Researcher: The target is a NifB/NifX family molybdenum-iron cluster-binding protein from Sporomusaceae, and the binder is a nanobody.

Target: MARKVAIASSDGVFINQHFGRAQQFQIYALDAQLQKFVLEEVRQTQGICSQQQHQPSLLSEKVAALSDCQMVLASRIGPGAADALLERGIEPYVVADFIEDALEKIAVFWQRQRRFFS

Starting design: DVQLVESGGGLVQPGGSLRLSCAASGRTFSKRTMGWFRQAPGKEREFVVAILSDGSTYDAVSLEGRFTISRDNAKNTVYLQINSLRPEDTAVYYCASINPLLLLGYSDANGLNYWGQGTLVTVSS

This is the structural model for those sequences.
Amino acid sequence: MARKVAIASSDGVFINQHFGRAQQFQIYALDAQLQKFVLEEVRQTQGICSQQQHQPSLLSEKVAALSDCQMVLASRIGPGAADALLERGIEPYVVADFIEDALEKIAVFWQRQRRFFS
Amino acid sequence: DVQLVESGGGLVQPGGSLRLSCAASGRTFSKRTMGWFRQAPGKEREFVVAILSDGSTYDAVSLEGRFTISRDNAKNTVYLQINSLRPEDTAVYYCASINPLLLLGYSDANGLNYWGQGTLVTVSS
Repeated sequence: MARKVAIASSDGVFINQHFGRAQQFQIYALDAQLQKFVLEEVRQTQGICSQQQHQPSLLSEKVAALSDCQMVLASRIGPGAADALLERGIEPYVVADFIEDALEKIAVFWQRQRRFFS
Repeated sequence: DVQLVESGGGLVQPGGSLRLSCAASGRTFSKRTMGWFRQAPGKEREFVVAILSDGSTYDAVSLEGRFTISRDNAKNTVYLQINSLRPEDTAVYYCASINPLLLLGYSDANGLNYWGQGTLVTVSS
């Protein structure tokens, strides 16, 4: 199964978007041979404005649109959104960095996780 | 909302062992990354060990594997087994629910990290 990361970015360079307001996500998939993330698509999502933040169906639809991803990176993620992501098996991470640098760190971090069987 | 309560701290002799417990609340406990941090007097809080939702673990290299984390999702509880205790292990130990990228220097501006109140471990002599 390809491991995928969704990144909330308006420019495809920096992780600069709040999860709820993001209208697009950069979807990266880990290439097992290269041990590097490769951009797979730019996925469009509905932005949730402040007046709609209390509408669970809009949040649920946004989370469901990312259900093939193991992680979501955004510059901000509210606690309700974080819980919704976790319930779908998607790990929410607050990151303000260049996408390339963040993905390099995630790749290294995933290598350390694979050292253990339990 | 996550609430964390540590227990099991106390006075131990060098070379001894100790098991700390962390009772956690929240409906997503089994899906959260849980970890242990410690803070010795006059020092900054430092990372000890973490366990991810899939059961994999990540530990501080400087602690040479003397610290083992485990979790019991049925009891919403996280454990820290500390072996071969040394006087420099004296610290307040904190249970935390964390964004594991915090360990790589990222900040958590929106409050996704949750901390317990801590339990004191003292290694005498």

Modeller: Structures and binding outcomes alike are computed here, so however plausible an effect sounds, it is a prediction and not a measurement. Residues are numbered sequentially along each chain, not by an antibody scheme.

Researcher: Start with K31R, in CDR1 of the starting design. Does it tend to improve or spoil binding?

Modeller: Lys31 of the binder packs on the target's Leu86. The mutation is predicted to spoil binding, so the starting design remains the best. The model settles on no reliable pose for Arg31, so its contacts can't be read. Since the positive charge is kept, charge alone doesn't account for the result.

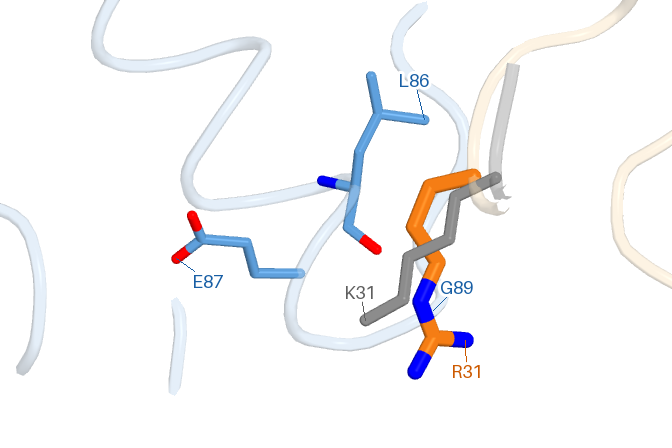
K31R in close-up, with the old side chain in gray, the new one in orange and the target's Leu86, Glu87 and Gly89 in blue. Here and below, any dashes link polar atoms that lie close in one sampled model; the discussion ignores those that don't recur across predictions.

Researcher: Next door is R32K, again on the starting design. How does that mutant compare with it?

Modeller: The binder's Arg32 forms a salt bridge with the target's Asp83 and packs on Leu86. The mutant is predicted to bind worse than the starting design, which stays the best so far. Again there is no trustworthy pose to inspect. Lysine carries the same charge, so perhaps arginine's larger, flatter head group matters here.

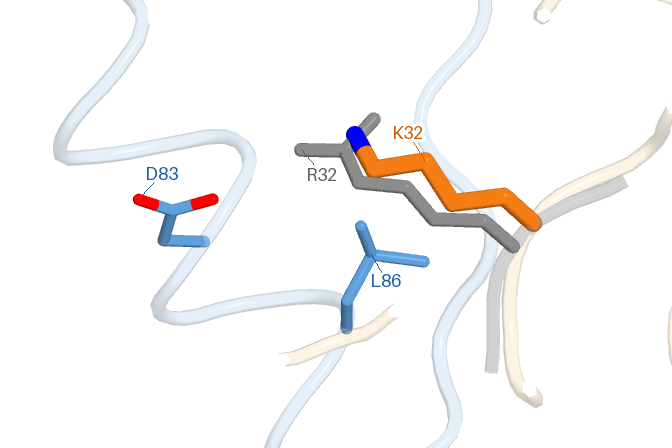
R32K in close-up, with the target's Asp83 and Leu86.

Researcher: Now CDR3, with L101V on the starting design. Is it predicted to bind more strongly?

Modeller: Leu101 of the binder packs on the target's Tyr93 and Ile106. Yes, the mutant is predicted to bind more strongly, and L101V is carried forward. Val101 keeps Tyr93 but gives up Ile106, while the binder's Leu103 now reaches Phe109 and Leu104 reaches Tyr93. A likely reason is that the smaller side chain lets its neighbours settle better.

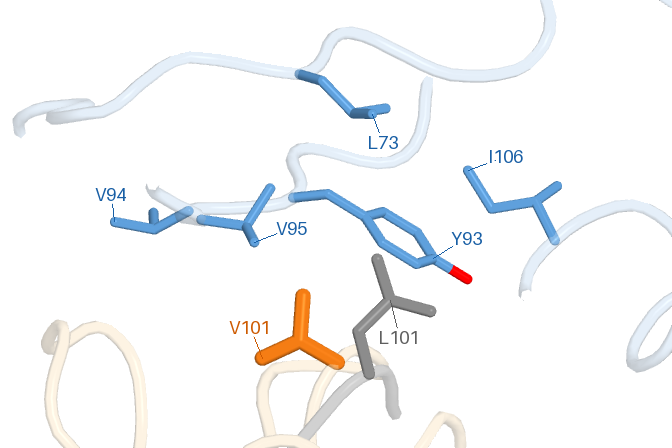
L101V in close-up, with the target's Tyr93 and Ile106 among the residues drawn.

Researcher: With L101V in place, try N113T, late in CDR3. Does it help or harm?

Modeller: Asn113 has no lasting contact with the target. The mutation is predicted to improve binding, so N113T joins the best design so far. Thr113 doesn't touch the target either. Elsewhere, the binder's Ser53 gains a hydrogen bond to the target's Glu91, but Arg32 loses its salt bridge with Asp83. Such a mixed picture doesn't explain the gain.

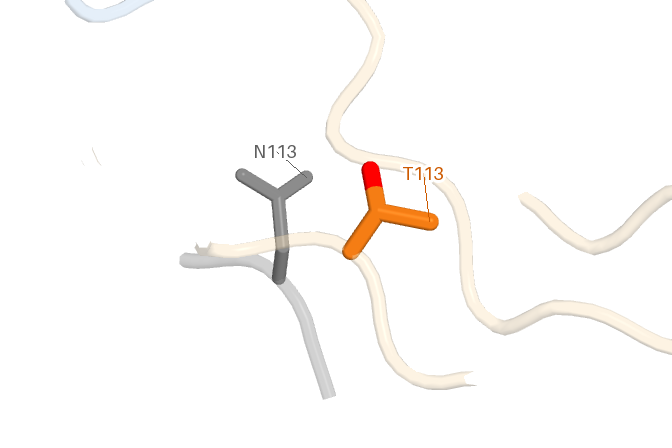
N113T in close-up, where no target residue is near enough to be drawn.

Researcher: Two together on that design: K31L + S107E. How does the pair compare with the best design so far?

Modeller: Lys31 packs on the target's Leu86, and Ser107, in CDR3, has no steady contact. The double mutant is predicted to bind better and becomes the new best. Leu31 packs on both Leu86 and Glu87, whereas Glu107 still touches nothing on the target. The hydrogen bond from Ser53 to Glu91 disappears. A nonpolar side chain plausibly suits Leu86, but the mutations are made together, so the gain can't be assigned to either.

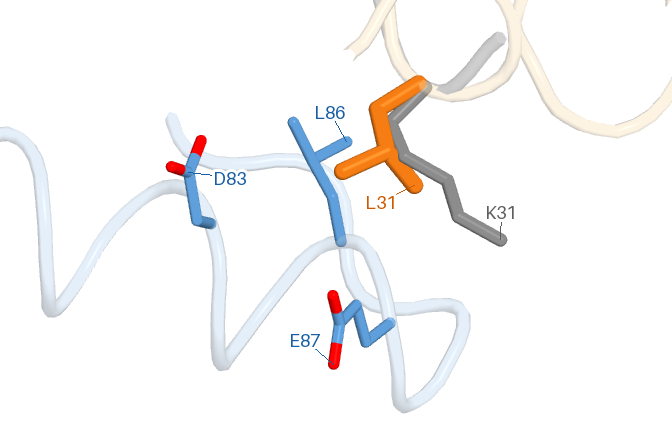
K31L in close-up, with the target's Asp83, Leu86 and Glu87.

Researcher: Another pair in CDR3, added to that: D108N + A109V. Is stronger binding predicted?

Modeller: Neither Asp108 nor Ala109 has a steady contact with the target. Yes, the pair is predicted to bind more strongly, and both mutations are kept. The new residues don't touch the target, but the whole pose shifts. The binder's Arg27 now forms salt bridges with both Asp83 and Glu87, while Asp54 loses one with the target's Arg115. The better-placed arginine may contribute, though how either mutation would bring that about isn't clear.

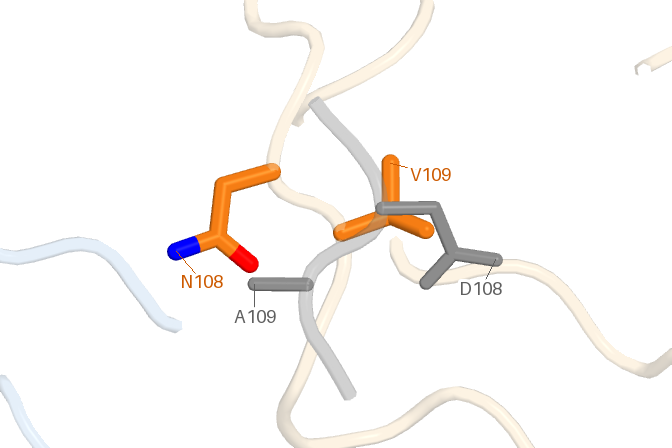
D108N and A109V in close-up, with no target residue near enough to be drawn.

Researcher: That brings up R27G + N99P, on the new best. Does this pair improve or spoil binding?

Modeller: Arg27, in CDR1, has those two salt bridges to Asp83 and Glu87. Asn99, in CDR3, hydrogen-bonds through its side chain to the backbone of the target's Val94. The pair is predicted to spoil binding badly, so neither mutation is kept. Gly27 touches nothing steadily, and Pro99 packs on Tyr93 without the old hydrogen bond. Losing a positive charge opposite two acids is a likely part of the cause, but the share of each mutation is unknown.

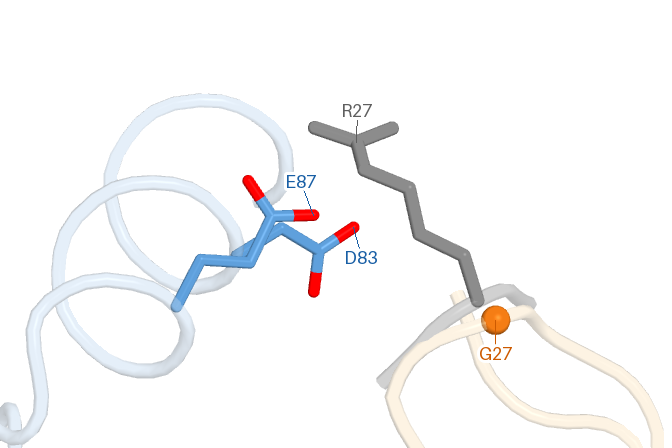
R27G in close-up, with the target's Asp83 and Glu87.

Researcher: Back on the best design so far, consider G111A in CDR3. How does it compare?

Modeller: Gly111 only grazes the target's Val94. The mutant is predicted to bind far worse, and the best design is unchanged. Ala111 actually packs on Val94, so an added contact doesn't mean a better interface. Possibly there is little room here for any side chain.

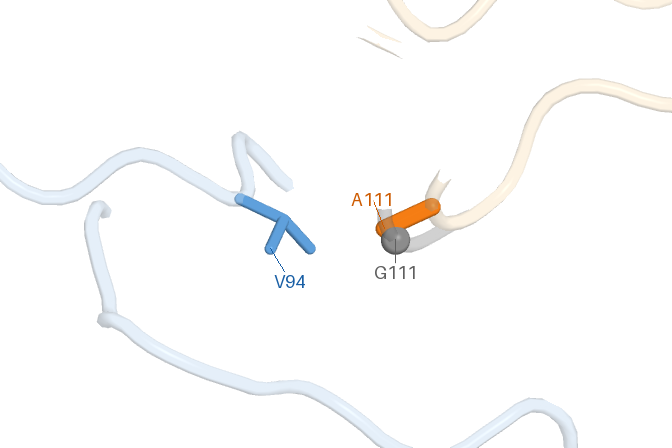
G111A in close-up, with the target's Val94.

Researcher: Then T28I + L103T on the same best design. Is the binder expected to hold the target more tightly?

Modeller: Thr28, in CDR1, hydrogen-bonds to the target's Asp83 and packs on Asp83, Leu86 and Glu87. Leu103, in CDR3, packs on Phe109. No, the pair is predicted to bind much more weakly and is dropped. Ile28 keeps the packing but not the hydrogen bond, and Thr103 still reaches Phe109 with a smaller, more polar side chain. Both changes could plausibly hurt, and nothing here separates them.

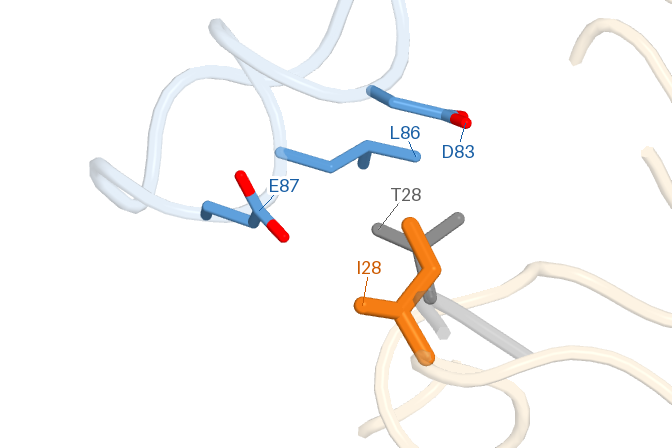
T28I in close-up, with the target's Asp83, Leu86 and Glu87.

Researcher: Return to Gly111 with a much larger residue, G111M. Would that improve or spoil binding?

Modeller: The glycine it replaces makes only that slight contact with Val94. The mutation is predicted to spoil binding severely, so Gly111 stays. Met111 packs on the target's Arg76 and Val94, yet the binder's Val101 loses its contact with Val95. As with alanine, extra contact brings no predicted benefit, which fits the idea of a tight spot.

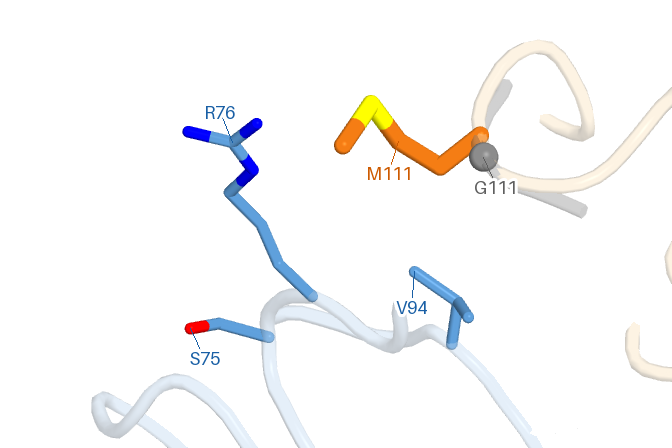
G111M in close-up, with the target's Ser75, Arg76 and Val94.

Researcher: Now P100S + N110D, both in CDR3. How does this mutant compare with the best design so far?

Modeller: Pro100 packs on the target's Glu91 and Tyr93, while Asn110 merely brushes Val94. The pair is predicted to bind far worse, and the best design stands. Ser100 keeps Tyr93 but loses Glu91, Asp110 packs on Val94, and Val101 again loses Val95. Serine offers less nonpolar surface to Tyr93, and a charged aspartate is a poor match for Val94. Either could matter.

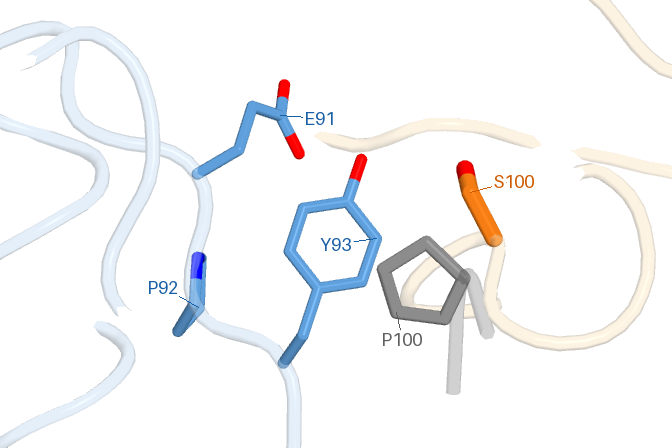
P100S in close-up, with the target's Glu91, Pro92 and Tyr93.

Researcher: In CDR2, S53A on the same design. Does the model predict stronger binding?

Modeller: Ser53 has no steady contact with the target in this design, its earlier hydrogen bond to Glu91 having already gone. Yes, stronger binding is predicted, and S53A is carried forward. Ala53 makes no steady contact either, and the rest of the interface looks the same, so the contacts don't explain the gain.

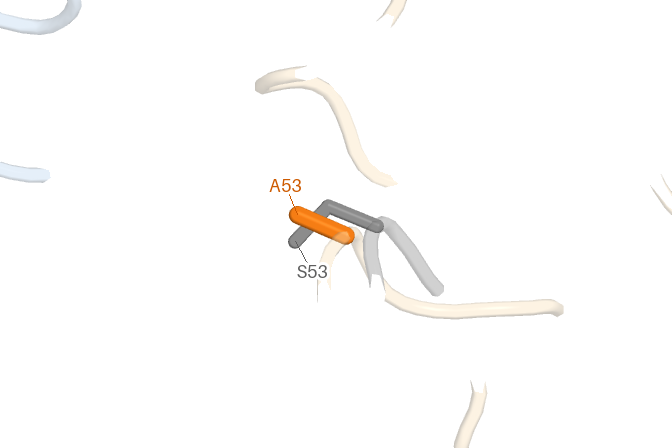
S53A in close-up, with no target residue near enough to be drawn.

Researcher: With S53A included, go back to Arg32 and try R32P. Improve or spoil?

Modeller: Arg32 has its salt bridge with Asp83 here and packs on Leu86. The mutation is predicted to spoil binding heavily, so Arg32 is retained. Pro32 only skims Leu86 and Glu91. The pose shifts too, costing Arg27 its salt bridge with Glu87 and Thr28 its hydrogen bond to Asp83. Proline can't supply the positive charge that faces Asp83, which probably accounts for some of the loss.

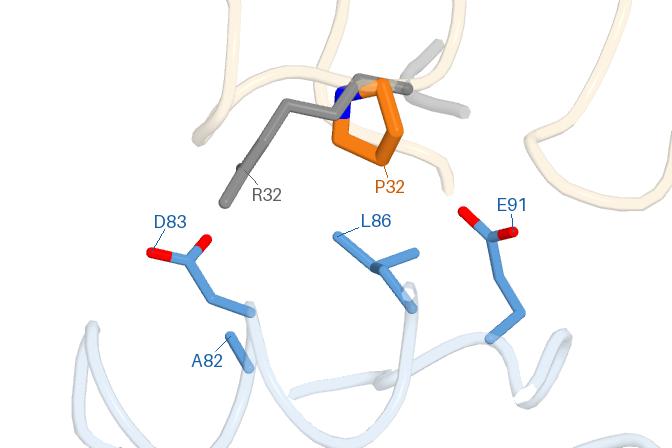
R32P in close-up, with the target's Ala82, Asp83, Leu86 and Glu91.

Researcher: What about Y106D in CDR3? How does it compare with the best design so far?

Modeller: Tyr106 packs on the target's Val95, Asp97 and Lys105, and also hydrogen-bonds to Asp97. The mutant is predicted to bind far worse, leaving the best design as it was. Asp106 does form a salt bridge with Lys105 and a hydrogen bond to Tyr93, but it sits near Asp97, which has the same negative charge. That repulsion, together with the lost aromatic surface, likely outweighs the new contacts.

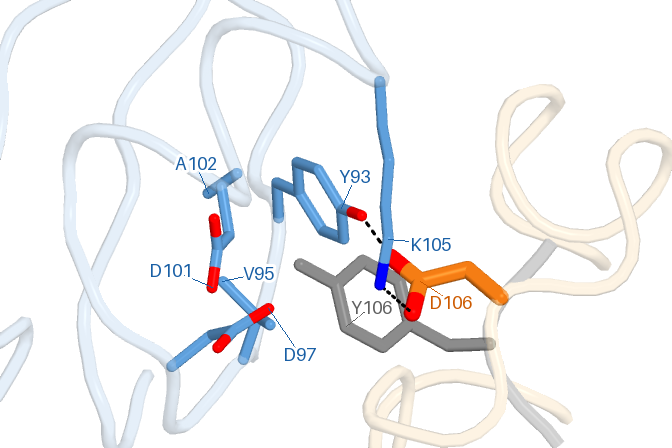
Y106D in close-up, with the target's Tyr93, Val95, Asp97 and Lys105 among the residues drawn.

Researcher: And P100M, on its own this time. Is it predicted to bind more strongly?

Modeller: Pro100 packs on Glu91 and Tyr93. No, much weaker binding is predicted, and the proline stays. Met100 keeps Tyr93 and picks up Phe109 but loses Glu91. Away from the mutation, Arg27 no longer packs on Glu87, nor Thr28 on Leu86. Methionine is more flexible than proline, which may be a cost here.

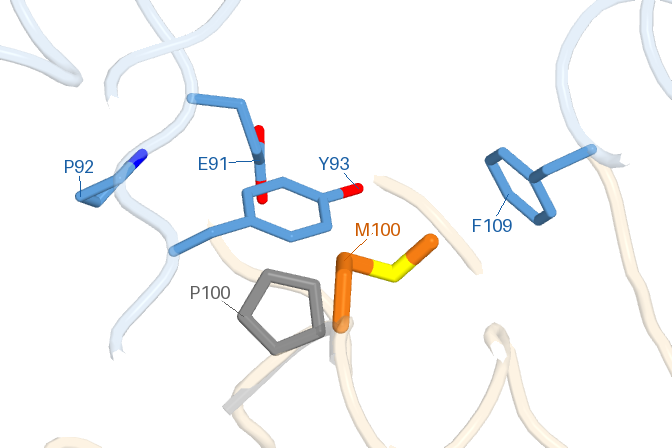
P100M in close-up, with the target's Glu91, Tyr93 and Phe109 among the residues drawn.

Researcher: Which design is the best overall, and what does it contain?

Modeller: It is the one reached with S53A. It combines L101V, N113T, K31L, S107E, D108N, A109V and S53A, and is predicted to bind far better than the starting design.

Final design: DVQLVESGGGLVQPGGSLRLSCAASGRTFSLRTMGWFRQAPGKEREFVVAILADGSTYDAVSLEGRFTISRDNAKNTVYLQINSLRPEDTAVYYCASINPVLLLGYENVNGLTYWGQGTLVTVSS

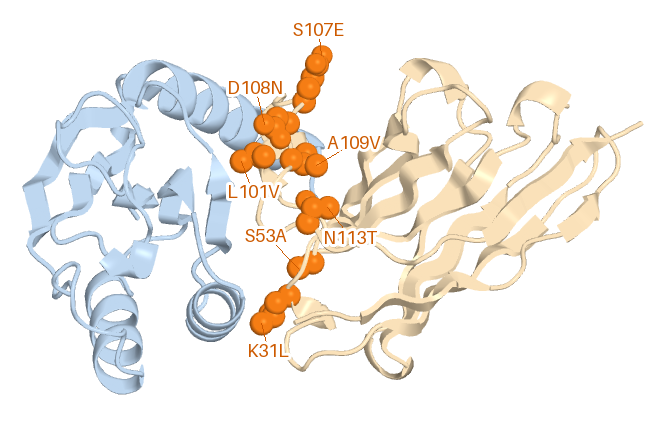
The whole final complex, with the target in pale blue, the binder in pale orange and the side chains that differ from the start as orange spheres.

Researcher: So what does this target want from a binder?

Modeller: The predictions favor positive charge facing the target's Asp83 and Glu87. Arg27 and Arg32 supply it, and at position 32 neither lysine nor proline is an adequate substitute. The case for Arg27 is less certain, because it is only tested alongside N99P. Thr28 adds a hydrogen bond to Asp83, and Leu31 offers a nonpolar side chain to Leu86, though both are also tested only in pairs.

Researcher: And CDR3?

Modeller: It meets a largely nonpolar surface around Tyr93, Val94, Val95, Ile106 and Phe109. Valine is favored over leucine at 101, and proline over methionine at 100. Leu103, Leu104 and Leu112 also pack there, but 103 is changed only in a pair, and 104 and 112 never. Tyr106 should stay aromatic and uncharged beside Asp97, and Asn99 seems worth keeping for its hydrogen bond to Val94's backbone.

Researcher: What should a designer avoid?

Modeller: Avoid any side chain at Gly111, given how alanine and methionine fare, and a negative charge near Asp97. Don't judge a mutation by its new contacts alone, since several mutants gain some and are still predicted to bind worse. Positions that don't touch the target, such as 53 and 113, can still matter in the predictions, for reasons the contacts don't reveal.